Q: What are the target and the starting binder?

A: The target is a YgiT-type zinc finger domain-containing protein from the Terrabacteria group, possibly just one domain of it: MGRKFFKEAARTCVICKSGTPEAGKTTVTLARGKALIVFRRVSARICPNCGETYLDDGVVDELYHAADQAAKAGVEVDVREFHHVWA

The binder is a 65-residue minibinder: SEILRMLNELQPAEIMEEVLRILKENGVDTSEPEKAVEAYKKNGYSNESKIQAQVAFPPALRALD

The two are predicted to dock like this:
């Protein structure tokens, strides 16, 4: 514990300032152009006090790419499971 | 560490506005994320509109390195 890892690891919800978001799964619905894409089972941290959803940068980047590809392919409505990238 | 403190203390919309400024300074087209951030504000900072705005930002982390 050479650095202030406790503060970084135990991030308090910035919306309610009370809860500590916990690992979970959520459904993300995105609109991109004419496309409406629903991603099931997206890994997220969810505040148990207010319900605010926090997505890691990697998850956001994957959602960005997937929504962009769906819009380019002419998708109008799609429901899929989020594919977790295992590094 | 000043950047880390900002992330812990700022609201998501404030962070997004700062990222927009950085992206514009680096020549990145920000028209789409700007619209999404405005919608986030107009929708009362809802969880759903926040996610819409986050996903509107291009993957810029390595481009800004």

Q: Where do they meet?

A: The target offers strands around Leu30 and Thr53, a helix carrying Asp61 and Tyr64, and loop residues Val14 and Ile15. The binder engages mainly through its fourth helix. All structures and binding changes here are computed predictions, not observations. Each trial alters the template, meaning the best design so far.

Q: What does Asn47→Gln do?

A: Binder Asn47, in helix 4, rests against target Glu52 and Thr53 and hydrogen-bonds to Thr53, including its backbone. Predicted affinity falls sharply, and the variant cannot be placed reliably. The extra methylene probably pushes the amide out of register.

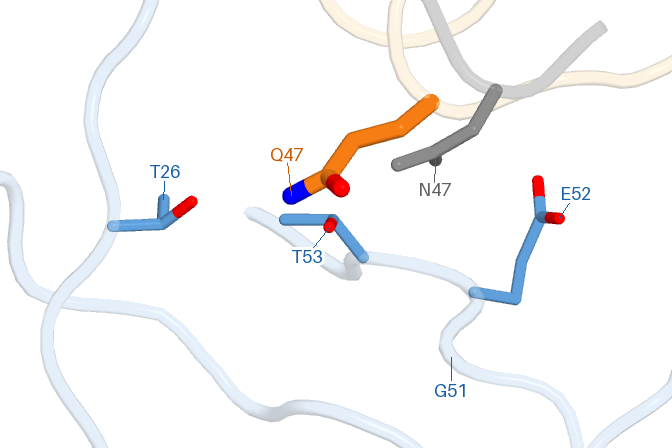
Asn47→Gln overlaid on the template pose near target Gly51, Glu52 and Thr53, with the old side chain gray, the new one orange and target residues blue. Only one of the repeated predictions is pictured each time, with dashes for its possible hydrogen bonds; the text follows the consensus of the predictions, so the two can differ.

Q: And Asn47→Asp?

A: This swap alters the same Thr53 partner while keeping its length. It is predicted to be very harmful, leaving the binding mode uncertain. Aspartate lacks the amide's hydrogen-bond donor and may be repelled by target Glu52.

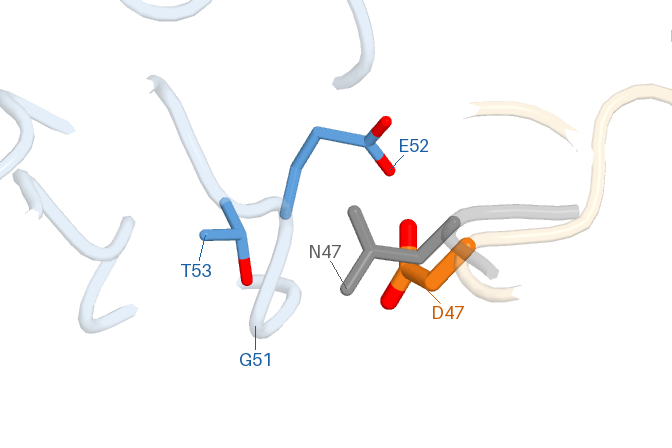
Asn47→Asp overlaid on the template pose beside target Gly51, Glu52 and Thr53.

Q: What about Leu4→Ala + Gln11→Tyr?

A: Binder Leu4, in helix 1, has no lasting contact, while Gln11, in a loop, hydrogen-bonds to target Val14's backbone. The variant is a much poorer predicted binder, with no dependable placement. Tyrosine may fit badly there, but this pair alone cannot assign blame.

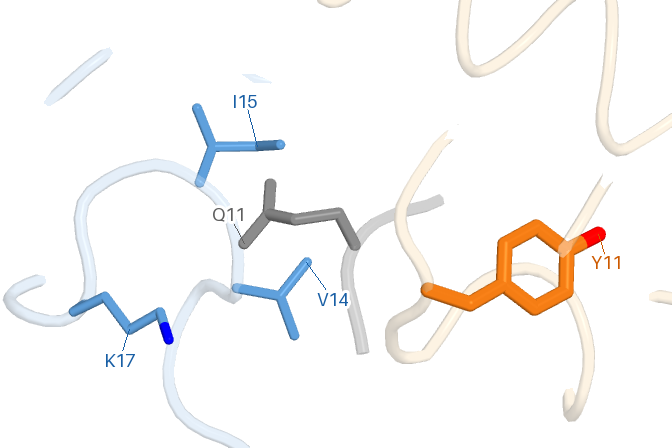
Gln11→Tyr overlaid on the template pose near target Val14, Ile15 and Lys17.

Q: And Leu4→Ala alone?

A: Trimming that non-contacting leucine is predicted to be harmless, though no gain, so the template stays. Alanine makes no lasting contact either. This points to Tyr11 as the previous trial's likely problem.

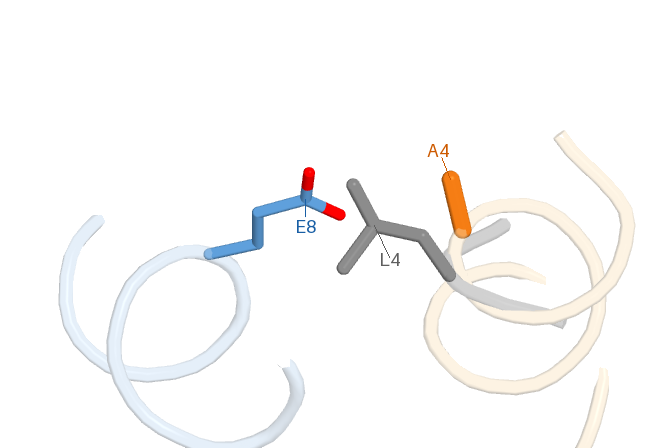
Leu4→Ala with target Glu8.

Q: How does Leu10→Val + Lys50→Tyr fare?

A: Binder loop residue Leu10 grazes target Val14. Lys50, in helix 4, forms a salt bridge with target Glu52 and hydrogen-bonds to Thr53's backbone. Predicted affinity falls steeply, and the arrangement becomes unclear. Losing the charge pair is a plausible cause, though neither swap is isolated.

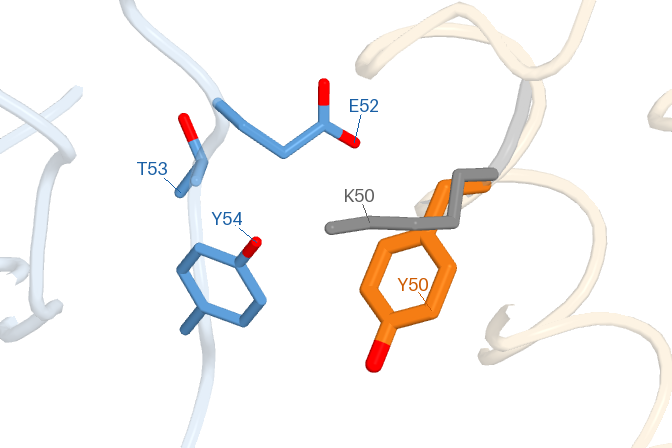
Lys50→Tyr overlaid on the template pose beside target Glu52, Thr53 and Tyr54.

Q: What about Asn47→Asp + Lys50→Arg?

A: Both binder residues hold target Glu52 and Thr53. The pair is predicted to be very harmful, and the model cannot settle on a complex. Asp47 does that alone, so we learn only that arginine does not rescue it.

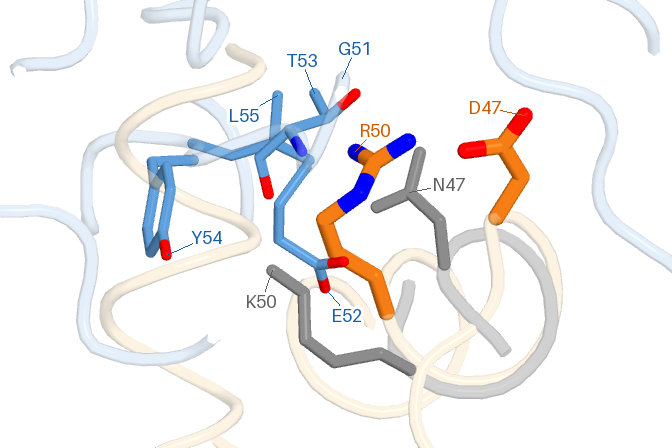
Asn47→Asp + Lys50→Arg overlaid on the template pose along target Gly51 to Leu55.

Q: And Asn47→Met + Pro59→Asp?

A: Binder Asn47 bonds to target Thr53, while Pro59, farther along helix 4, lies against target Asp61 and Tyr64. This is a far poorer predicted binder, of uncertain orientation. Methionine cannot replace the amide's hydrogen bonds, and aspartate brings negative charge near target Asp61; either could be responsible.

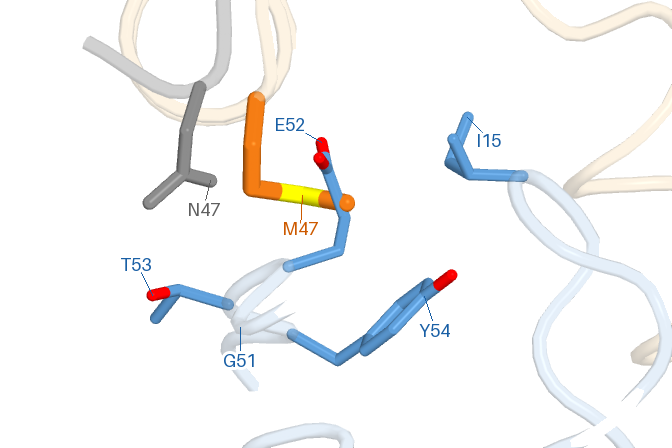
Asn47→Met overlaid on the template pose near target Gly51, Glu52 and Thr53.

Q: What does Val55→Phe do?

A: Binder Val55, in helix 4, nestles among target Leu30, Leu63 and Tyr64, and its backbone hydrogen-bonds to target Arg32. Predicted affinity falls a long way, with no trustworthy pose. The hollow is hydrophobic but probably too small for a ring.

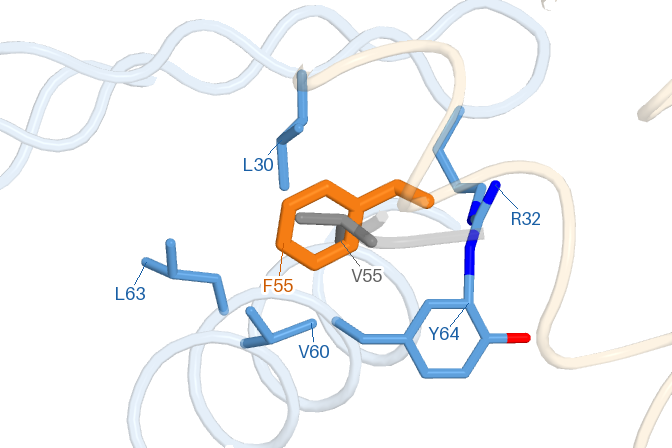
Val55→Phe among target Leu30, Arg32, Val60, Leu63 and Tyr64.

Q: How about Pro12→Asp + Ala63→Lys?

A: Binder loop residue Pro12 leans on target Val14 and Ile15; Ala63, in helix 4, has no regular partner. The combination is predicted to be very harmful, and its placement is doubtful. A charge may suit that nonpolar patch poorly, but Lys63 cannot be cleared.

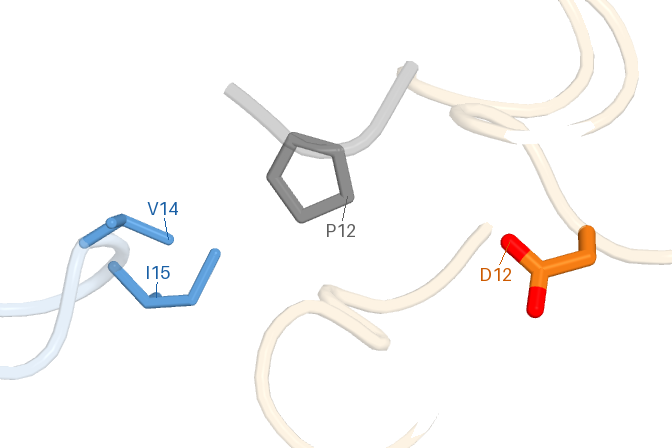
Pro12→Asp overlaid on the template pose beside target Val14 and Ile15.

Q: And Gln52→Tyr?

A: Binder Gln52, in helix 4, touches target Leu30 and hydrogen-bonds to Ala31's backbone. The result is a much poorer predicted binder that cannot be positioned with confidence. A rigid ring probably cannot meet the strand's backbone as the flexible amide does.

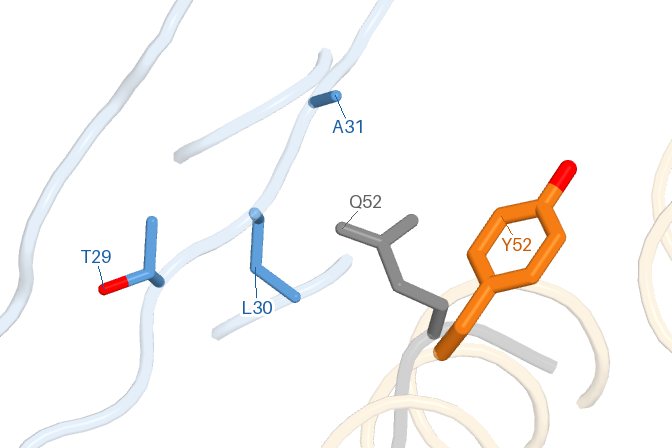
Gln52→Tyr overlaid on the template pose beside target Thr29, Leu30 and Ala31.

Q: What about Gln11→Ala + Pro58→Glu?

A: Binder Gln11 bonds to target Val14's backbone, and Pro58, in helix 4, just brushes target Tyr64. Predicted affinity falls heavily, and no reliable complex emerges. Alanine gives up a polar side chain, while glutamate may be repelled by target Asp57 and Asp61; their shares are unknown.

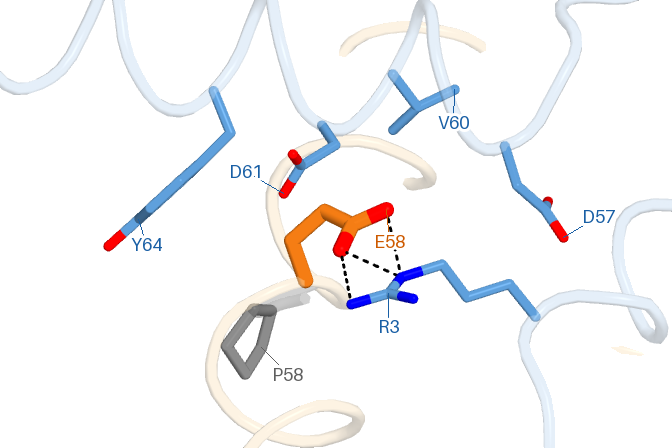
Pro58→Glu near target Asp57, Val60, Asp61 and Tyr64.

Q: And Pro58→Ile?

A: This replaces the same proline at the edge of target Tyr64. Predicted affinity rises sharply, and the variant becomes the template. Ile58 sits against target Val60 and Tyr64, probably covering nonpolar surface that proline left open. The binder shifts, gaining salt bridges from its Glu32 to target Arg32 and from its Arg62 to target Asp61. Binder Ile51 loses target Thr53, and binder Val55 loses target Leu63 and the backbone bond to Arg32.

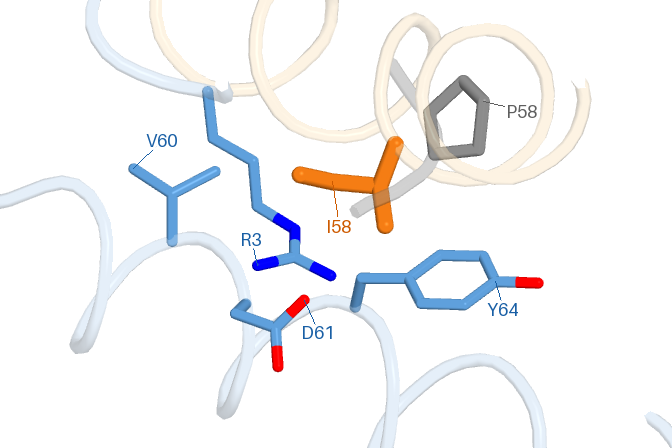
Pro58→Ile beside target Val60, Asp61 and Tyr64.

Q: What does Arg5→His + Ile15→Ala do?

A: These binder residues, in helices 1 and 2, make no persistent target contact. The pair is predicted to be helpful and joins Ile58 in the template. The pose moves, but neither new residue gains a steady partner, so the contacts do not explain the gain, and neither swap can claim it alone.

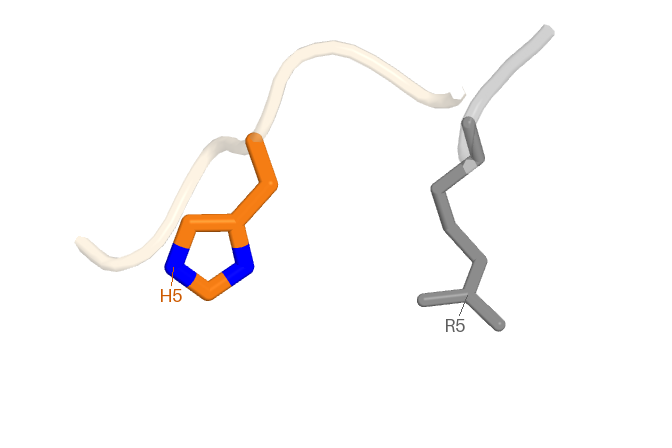
Arg5→His with the old binder overlaid on the new pose and no target residue close enough to draw.

Q: How does Val55→Ile fare?

A: Binder Val55 now touches target Leu30 and Tyr64. The variant is a poorer predicted binder and is set aside. Isoleucine also reaches target Val60 and Leu63, but the salt bridge between binder Glu32 and target Arg32 disappears. As with phenylalanine, extra bulk seems to disturb the fit, so more contact need not help.

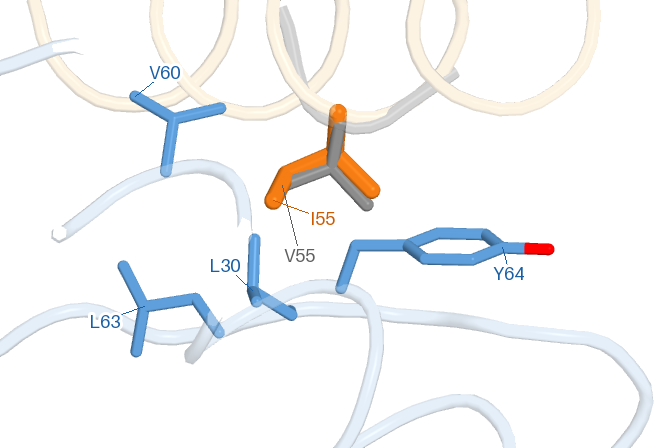
Val55→Ile among target Leu30, Val60, Leu63 and Tyr64.

Q: What about Asn47→Gln on this template?

A: Binder Asn47 here lies against target Glu52 and Thr53, hydrogen-bonding to Thr53's side chain and the backbones of Gly51 and Thr53. Predicted affinity falls, less drastically than before, and Asn47 stays. Glutamine keeps the Thr53 backbone bond and adds one to Glu52, but loses those to Gly51 and Thr53's side chain. The shorter amide apparently matches this strand better.

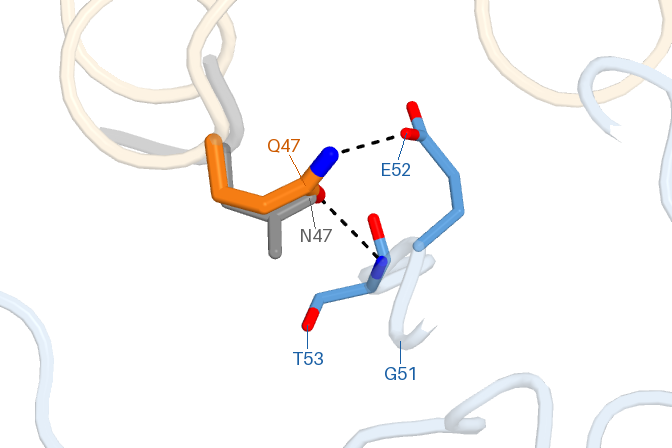
Asn47→Gln beside target Gly51, Glu52 and Thr53.

Q: And Glu32→Trp?

A: Binder Glu32, in helix 3, forms the salt bridge with target Arg32. The swap is predicted to be very harmful. Tryptophan lies against target Arg32 and Tyr64, but the binder moves: its Gln11, Pro12 and Gln52 lose contacts with target Val14, Ile15 and Ala31, respectively. The ring's packing probably cannot repay the lost charge pair and the displacement.

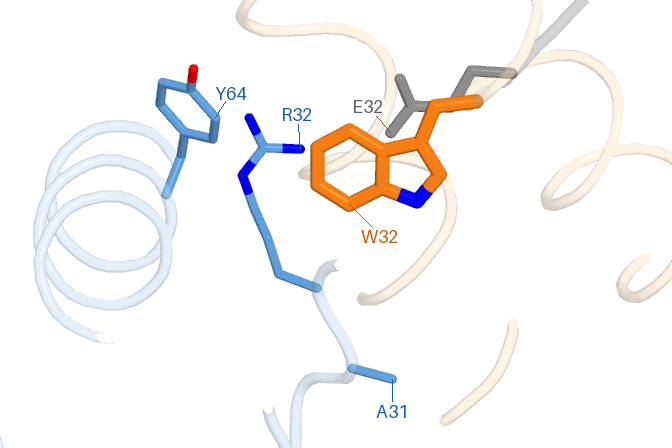
Glu32→Trp near target Ala31, Arg32 and Tyr64.

Q: What does Pro12→Thr do?

A: Binder Pro12 now rests on target Ile15. Predicted affinity rises, and the swap is kept. Threonine only skims target Val14 and Ile15, but the pose shifts, bringing binder Leu4, Leu7 and Gln11 against target Asp61, Asp57 and Tyr54, respectively. Gln11's bond to target Val14 goes, as does binder Gln54's contact with target Val60. An uncharged, less rigid residue may let the loop seat helix 1 against the target.

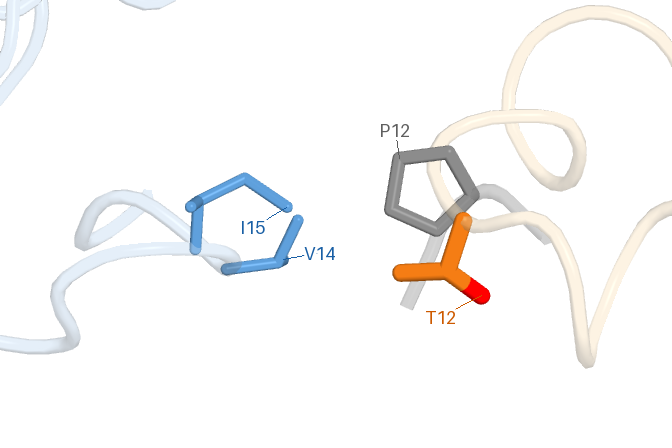
Pro12→Thr beside target Val14 and Ile15.

Q: Which design comes out best overall?

A: The one carrying Arg5→His + Pro12→Thr + Ile15→Ala + Pro58→Ile. It is a far better predicted binder than the start, with a confidently modelled interface: SEILHMLNELQTAEAMEEVLRILKENGVDTSEPEKAVEAYKKNGYSNESKIQAQVAFIPALRALD

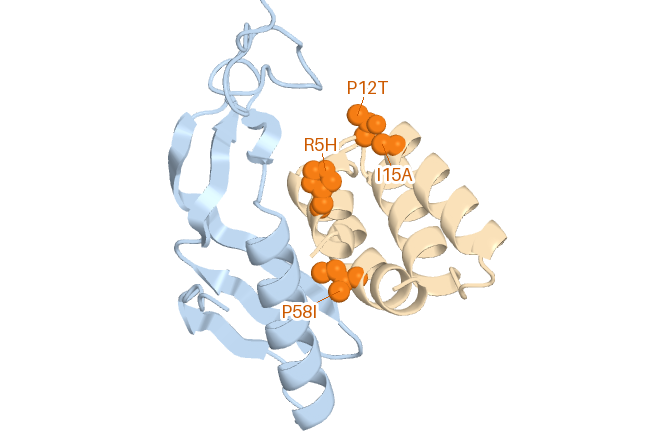
The final complex, with the target pale blue, the binder pale orange and side chains that differ from the start as orange spheres.

Q: What does this target want from a binder?

A: The predictions favor a helix with polar groups facing the target's strands and well-sized hydrophobic groups facing its helix. Binder position 47 prefers asparagine's short, neutral amide against target Gly51 and Thr53. Gln52 supplies an amide for target Ala31's backbone, and Lys50 pairs with target Glu52.

In the nonpolar middle, binder Ile51 meets target Val28 and Leu55, and position 55 prefers compact valine against target Leu30 and Tyr64. Position 58 favors isoleucine over target Val60 and Tyr64, with Pro59 alongside.

Around the rim, binder Glu32 complements target Arg32, and binder Arg62 complements target Asp61. Threonine at binder position 12 accompanies a pose in which Leu4, Leu7 and Asn8 reach the target's helix.

The predictions argue against replacing Asn47, enlarging Val55, or putting aromatic rings at binder positions 32 and 52, and probably 11. Acidic residues at 12, 58 and 59 and tyrosine at 50 are also suspect, though each appears only alongside another swap.